Target, a DUF5678 domain-containing protein from unclassified Candidatus Altiarchaeales: MTEEFLYFKRHLSELEKRYGGEVIAISDKKVIAHGKDMNKVYEDARTIVGNKHIFVTEIPKEKELLIL

Starting nanobody: EVQLVESGGGLVQPGGSLRLSCAASGRTFSRASMAWFRQAPGQEREFVAGINGSDGSTLYADSVRGRFTNSRDNSKNTLYLQMNSLRAEDTAVYYCAAGAAGGIEDLPDSEIYYYWGQGTLVTVSS

In silico complex, binder last:
């Protein structure tokens, strides 16, 4: 498990509230890019951090959290 | 609406081959990690093969390395699993999954995958 994946798991609730329905990129224990399109978010994050490790993930919308 | 739909499962003799397909729809998954998992009756779901969305690198479970080839065609939004030299222990329901792009060591962790298919049954029997 990468440090970025661990960060995502630890902050999942906060990330869902803030970025629900978007894609985020995590590096250095923070969100460094976000948006609607995974390719764009990945490229934006890569531009910011170069060849550092990034973790790019969709964040589910709040309505999906209400489905049990 | 995102869907992953597996196909290509069936009954095959030991030593045979099958090619599984996973058609993705509802969005483009070219930067998503995509993977195959399998579950045999009475067993936990296990990682089979994955492609990392960040760099396109692949990881295989030890039990399938050298026999299975995972690939994808981004123009068709489709993931493939070529399964050769099949054995009885490969019998399982095979699931396609798509999720976060991180490190290659994250691929076996089912928690990175937020979309899953319904599964396709592969039976290897003499």

Residues are numbered sequentially along each chain, without an antibody numbering scheme. The site includes the target's strand residues F55 to E58, helical residues F5, K9, M38, N39, Y42, R46 and E64, and loop residues M1, T2, I54 and P60. All structures and binding changes here are computed, not measured. Each mutant alters the nanobody and is compared with the reference, the best design so far, which is initially the starting sequence.

Problem: How does R27->I + I112->L fare?

Solution: Predicted affinity decreases sharply, and no reliable pose emerges. In the reference, R27 in CDR1 forms a salt bridge with target E58, while I112 in CDR3 rests against target F5 and F55. Isoleucine cannot keep the charge pair, and leucine may fit the aromatic rings differently.

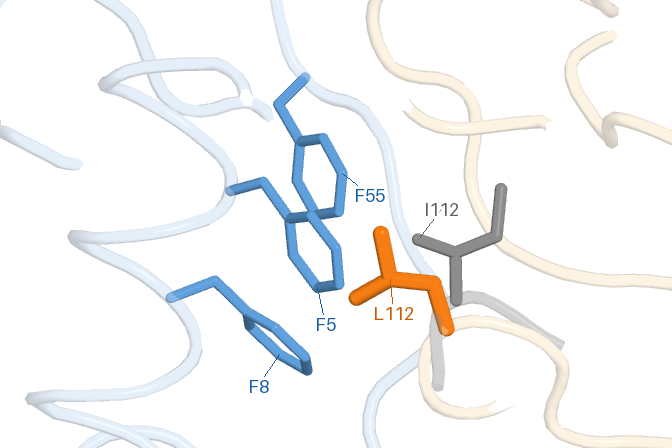
I112->L overlaid on the reference pose near target F5, F8 and F55, with the old side chain gray, the new one orange and target residues blue. Dashes in these pictures mark polar contacts in a single prediction; only those that persist from model to model count as bonds in the text.

Problem: What does A101->Y + G102->V + E105->D do in CDR3?

Solution: The mutant ranks far lower and cannot be placed with confidence. A101 normally shares a backbone hydrogen bond with target V56, G102 grazes target H53, I54 and F55, and E105 touches target T2. Two larger side chains may crowd this close approach to the strand.

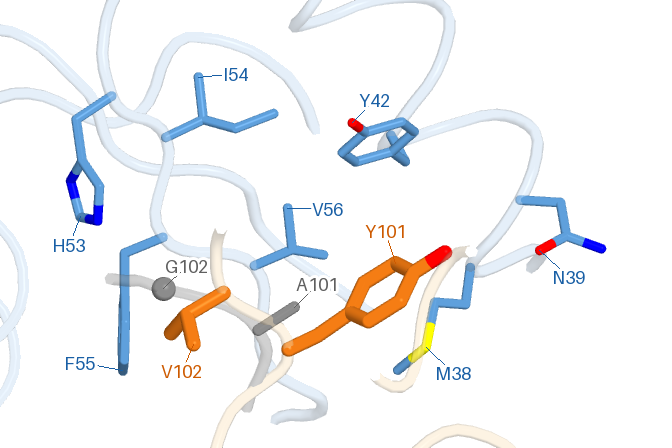
A101->Y + G102->V beside target Y42, F55 and V56.

Problem: What follows from S30->L + S54->K + Y114->R?

Solution: A much weaker binder is expected, with an uncertain pose. The reference has hydrogen bonds from S30 to target N39, from the backbone of S54 in CDR2 to target Y42, and from Y114 to the backbone of target E58. Leucine cannot make the first, but with all three loops altered, the cause stays open.

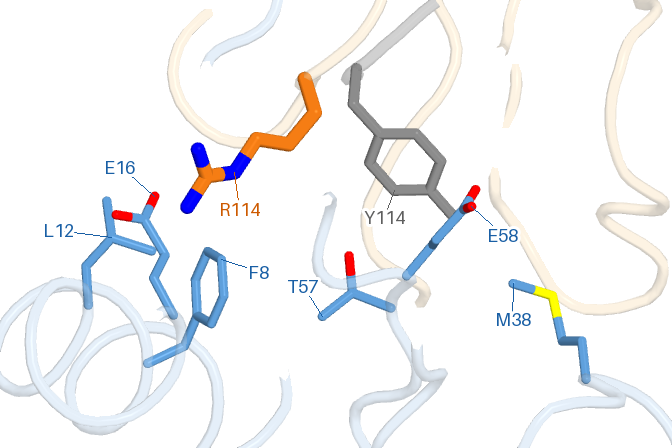
Y114->R near target T57 and E58.

Problem: How does I112->E + Y114->F compare?

Solution: The predicted effect is strongly negative, leaving no dependable structure. Glutamate brings a charge where I112 meets target F5 and F55, probably a poor match for nonpolar rings. Phenylalanine also lacks the hydroxyl of Y114, which hydrogen-bonds to target E58's backbone.

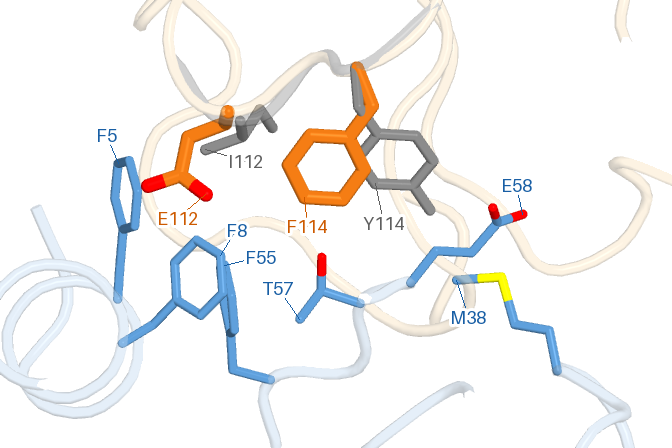
I112->E + Y114->F overlaid on the reference pose near target F5, F55 and E58.

Problem: Where does A32->F + A101->Y + Y115->D rank?

Solution: It ranks far lower, and its placement is unresolved. Two rings replace small residues, A32 against target M38 and A101 at target V56. Y115 lies against target E58 and hydrogen-bonds to it, so aspartate there could trade a useful contact for repulsion.

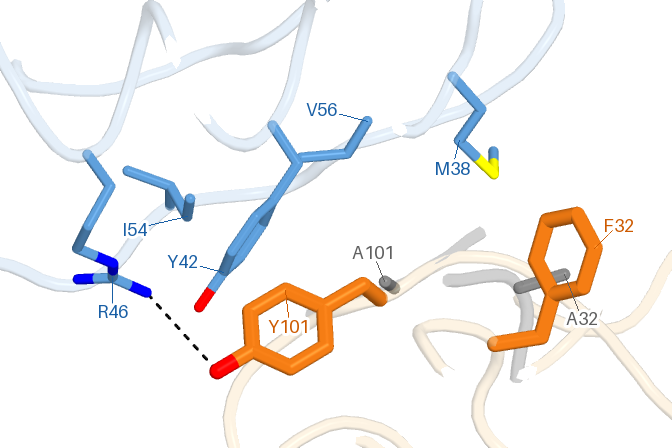
A32->F + A101->Y near target M38, Y42 and V56.

Problem: What happens with A100->F + E105->S + Y114->K?

Solution: Predicted affinity decreases steeply, without a credible pose. A100 sits against target F55 and T57, where a ring may not fit. The contacts of E105 with target T2 and Y114 with target E58 are also at stake, so bulk is only one candidate explanation.

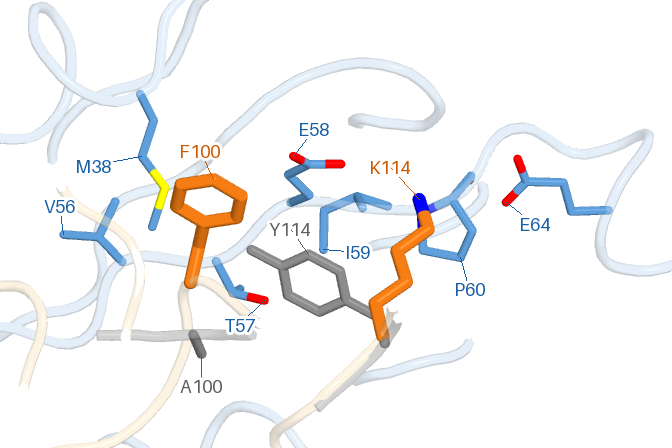
A100->F + Y114->K overlaid on the reference pose near target T57, E58 and E64.

Problem: What is the effect of E105->L + D106->N?

Solution: This is expected to be a far weaker binder, with no clear docking position. Both original residues touch target T2, and D106 also makes two hydrogen bonds to it, one to its backbone, while contacting target F5. Removing both negative charges may weaken this hold on the start of the target chain.

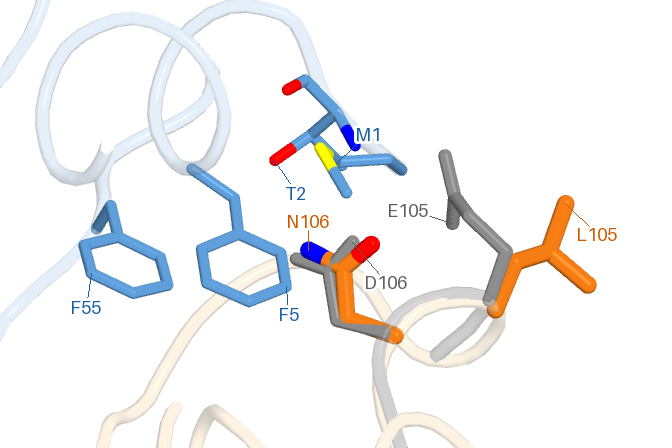
E105->L + D106->N overlaid on the reference pose near target M1, T2 and F5.

Problem: How does R27->N + D109->I + I112->A perform?

Solution: The predicted effect is large and negative, and the pose is unreliable. Asparagine cannot replace R27's salt bridge to target E58. Isoleucine changes the D109 contact with target F5, while alanine offers much less surface than I112 to target F5 and F55.

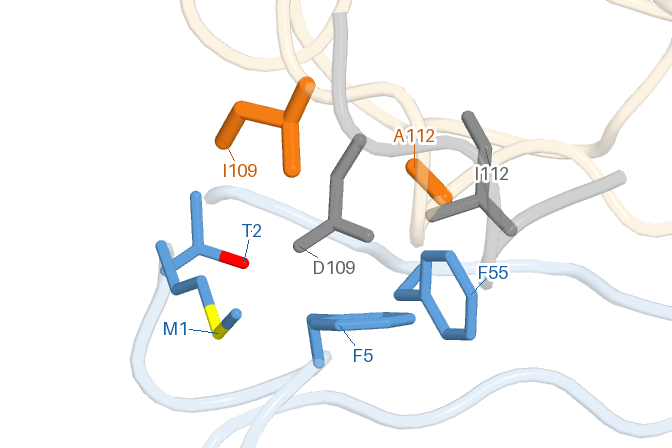
D109->I + I112->A beside target F5 and F55.

Problem: What comes of A101->L + E111->D?

Solution: Predicted affinity increases, and this mutant becomes the reference. L101 keeps the backbone hydrogen bond with target V56 and adds packing against that residue and target Y42, plausibly covering nonpolar surface that alanine cannot reach. The shorter D111 retains the salt bridge to target K9 and now touches target F5. Either mutation could contribute.

CDR1 shifts too. F29 gains contact with target M38, N39 and Y42, while S30 and R31 let go of target N39, and A32 leaves target M38.

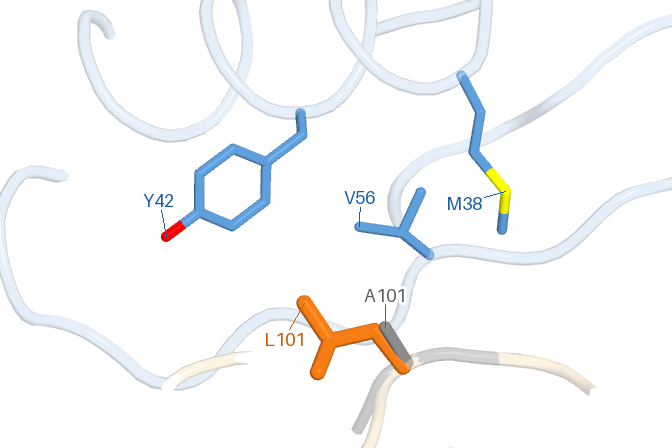
A101->L among target M38, Y42 and V56.

Problem: How does R31->H + D106->E + I112->A measure up?

Solution: It ranks far lower and yields no trustworthy pose. In this reference, R31 lies on target Y42 and forms a salt bridge with target E43, which mostly neutral histidine is unlikely to preserve. The mutant also lengthens D106 at target T2 and trims I112 at target F5 and F55.

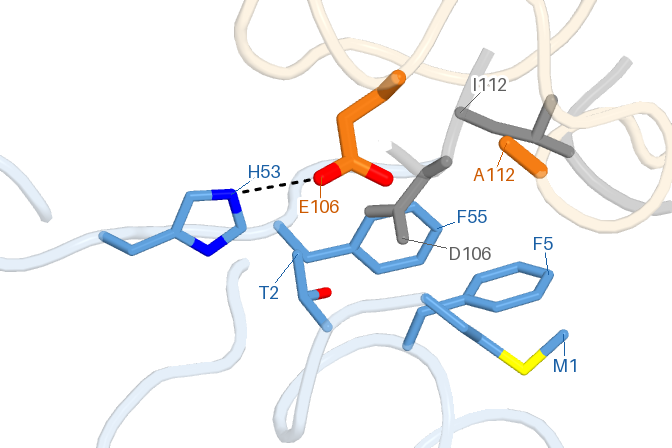
D106->E + I112->A near target T2, F5 and F55.

Problem: What does L101->I + D106->E bring?

Solution: Predicted affinity decreases greatly. I101 keeps leucine's contacts and adds target M38. E106 still hydrogen-bonds to target T2 and newly touches target F55, but loses the bond to T2's backbone, suggesting that the extra carbon misplaces the carboxylate.

Meanwhile, F29 loses target M38, N39 and Y42, S30 regains its hydrogen bond to target N39, and R31 contacts target M38 and N39. These exchanges do not clearly explain so large a drop.

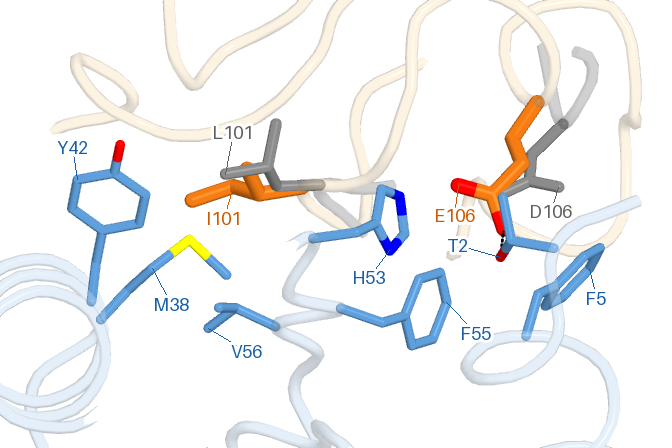
L101->I + D106->E with target T2, F5, M38, Y42 and V56.

Problem: And how does L101->R + D106->E fare?

Solution: A much weaker binder is expected, with no settled pose. Arginine puts a long, charged group where leucine meets target Y42 and V56. The extension of D106 at target T2 is present again, so arginine's own cost is unknown.

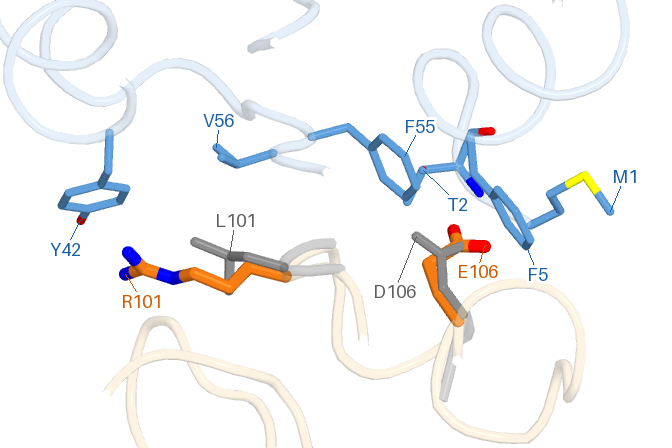
L101->R + D106->E overlaid on the reference pose near target T2, Y42 and V56.

Problem: What results from F29->Q + S30->H + G103->L?

Solution: The predicted effect is heavily negative, and the arrangement is uncertain. Glutamine removes the ring that F29 lays against target M38, N39 and Y42, whereas S30 only brushes target N39. G103 makes a backbone hydrogen bond to target H53, possibly using a conformation that leucine disfavors.

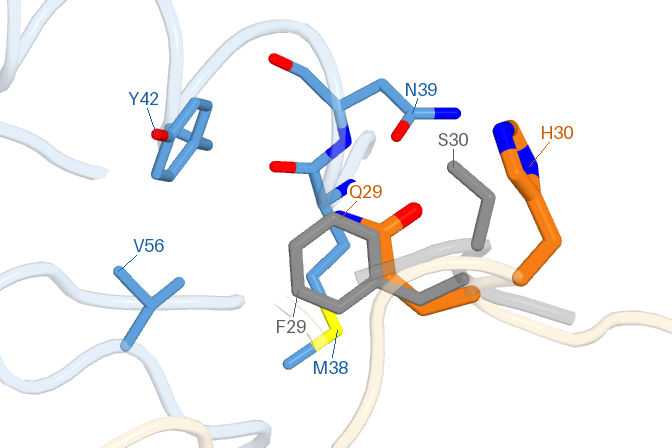
F29->Q + S30->H overlaid on the reference pose near target M38, N39 and Y42.

Problem: Where does R31->L + Y114->D land?

Solution: It ranks much lower and lacks a convincing pose. Leucine might still touch target Y42, but cannot reproduce R31's salt bridge to target E43. Aspartate replaces the ring packed against target E58, probably bringing like charges together.

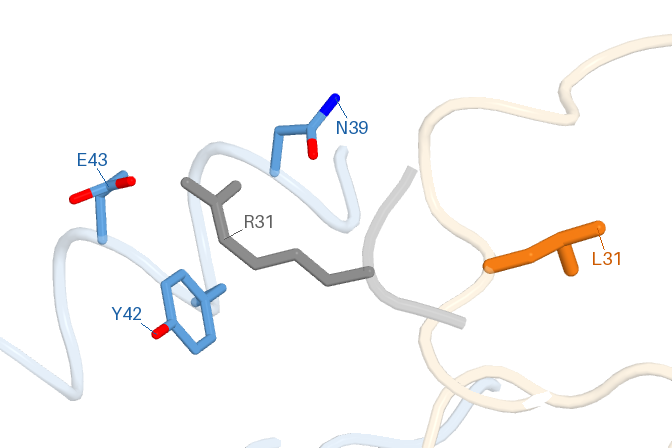
R31->L overlaid on the reference pose near target N39, Y42 and E43.

Problem: How does the nanobody respond to L101->W + G102->P?

Solution: Predicted affinity decreases markedly, with no well-defined complex. Tryptophan may be too bulky for leucine's place against target Y42 and V56. Proline restricts the backbone where G102 skims target H53 to F55, and could disturb the neighboring hydrogen bond to target V56.

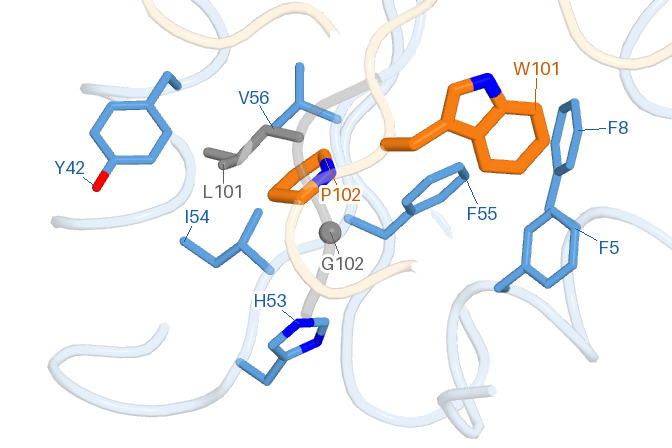
L101->W + G102->P beside target Y42, F55 and V56.

Problem: What is the outcome of L101->A + E105->P?

Solution: The mutant is expected to be a far weaker binder, and its pose is doubtful. Restoring alanine presumably gives up leucine's packing on target Y42 and V56. Yet the starting design docks with alanine, so proline may add strain where E105 contacts target M1 and T2.

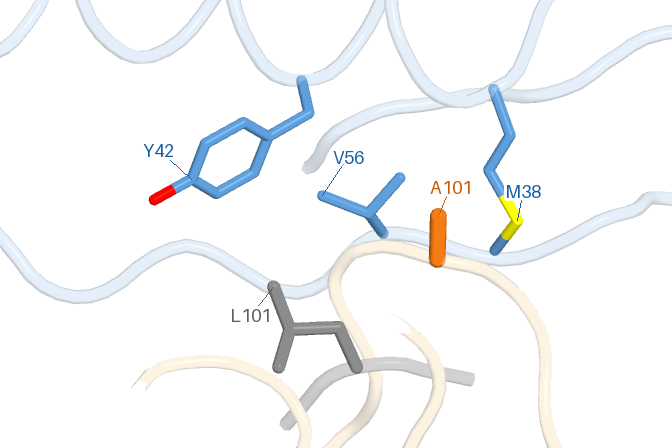
L101->A overlaid on the reference pose near target M38, Y42 and V56.

Problem: How does A100->V + G103->L turn out?

Solution: It ranks far lower, with no secure placement. Both mutations enlarge small residues, A100 against target F55 and T57, and G103 at its backbone bond to target H53. Crowding is plausible, though neither is tested alone.

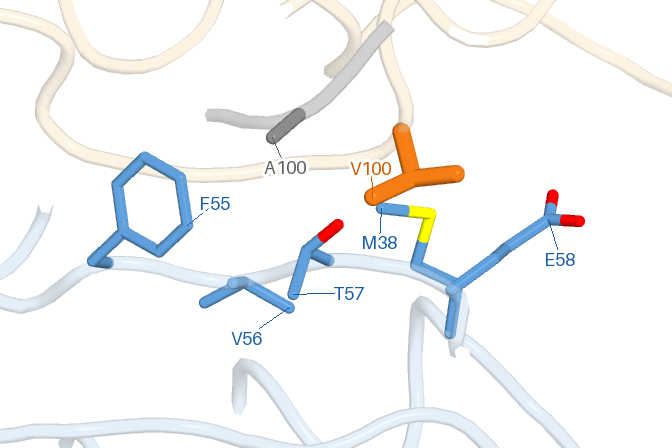
A100->V overlaid on the reference pose near target F55 and T57.

Problem: What does A32->F + L101->I + Y114->R do?

Solution: The predicted effect is positive, and the mutant becomes the reference. Where A32 has no stable contact, F32 reaches target M38 and E58. I101 adds target M38 while keeping target Y42, V56 and the backbone bond. Y114 only lies against target E58, whereas R114 forms salt bridges with target E58 and E64 and touches target P60, a good chemical match for this acidic patch.

Elsewhere, F29 loses its contacts, R31 regains target N39, and S54 both contacts target Y42 and makes a backbone hydrogen bond to it. Each of the three mutations appears earlier in a much lower-ranked mutant, so their companions evidently matter, and none earns sole credit. This also points to D106->E as the likelier liability in L101->I + D106->E.

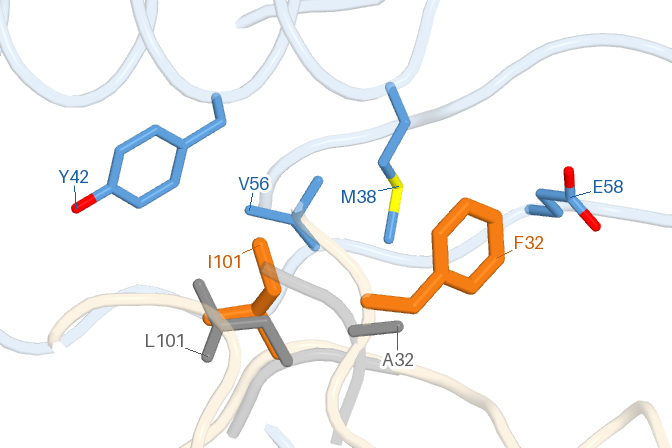
A32->F + L101->I among target M38, Y42, V56 and E58.

Problem: What happens with S30->D + D109->L?

Solution: Predicted affinity decreases, so the reference stays. Position 30 has no lasting target contact either way. L109 keeps target F5 and adds target M1, while F29 gains target M38 and D111 gains target F5. However, F32 loses target E58 and D106 loses target F5. The new packing may come at the expense of better contacts, but the cause is unclear.

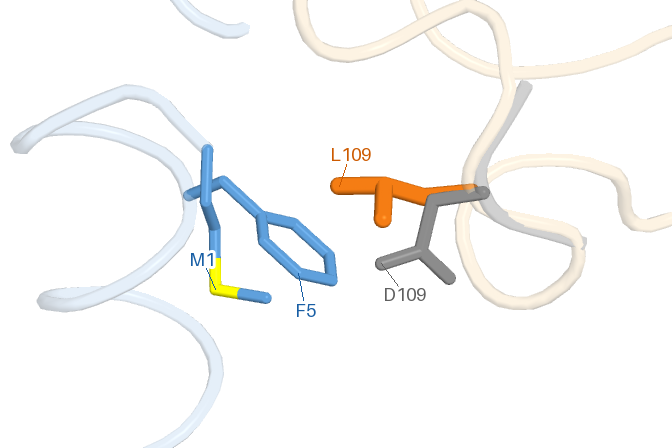
D109->L beside target M1 and F5.

The best design overall carries A32->F + A101->I + E111->D + Y114->R. It ranks far higher than the start and has a confidently predicted interface.

Final nanobody: EVQLVESGGGLVQPGGSLRLSCAASGRTFSRFSMAWFRQAPGQEREFVAGINGSDGSTLYADSVRGRFTNSRDNSKNTLYLQMNSLRAEDTAVYYCAAGAIGGIEDLPDSDIYRYWGQGTLVTVSS

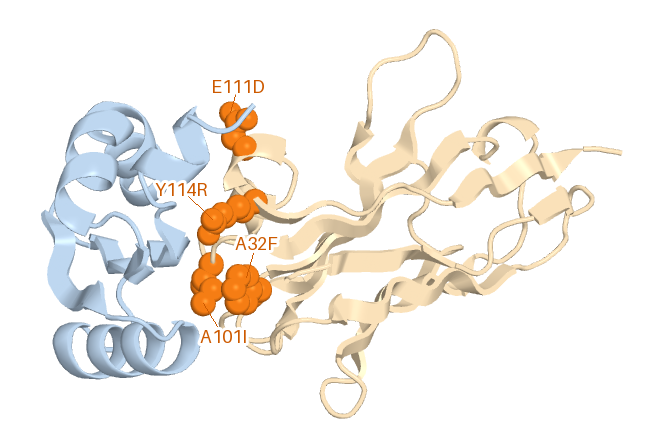
The final complex, with the target pale blue, the nanobody pale orange and side chains that differ from the start as orange spheres.

Against this target, the predictions favor a CDR3 that hydrogen-bonds backbone to backbone with target V56, using isoleucine or leucine at nanobody position 101 to cover target V56 and Y42. Nanobody F32, R31 and S54 complete the contacts around target M38 and Y42. Positive charge suits the acidic patch, with nanobody R27 and R114 pairing with target E58, R114 also reaching target E64, and Y115 adding a hydrogen bond to target E58. On the other flank, they favor nanobody D106 at target T2, an acid at 111 facing target K9, and I112 against target F5 and F55.

The predictions disfavor mutants that enlarge nanobody A100, G102 or G103, put an aromatic ring or arginine at 101, replace R27, R31, D106 or I112, or place an acid at 114 or 115. These cautions all come from combined mutations, mostly without a reliable pose, so they are firmer for the combinations than for any single residue.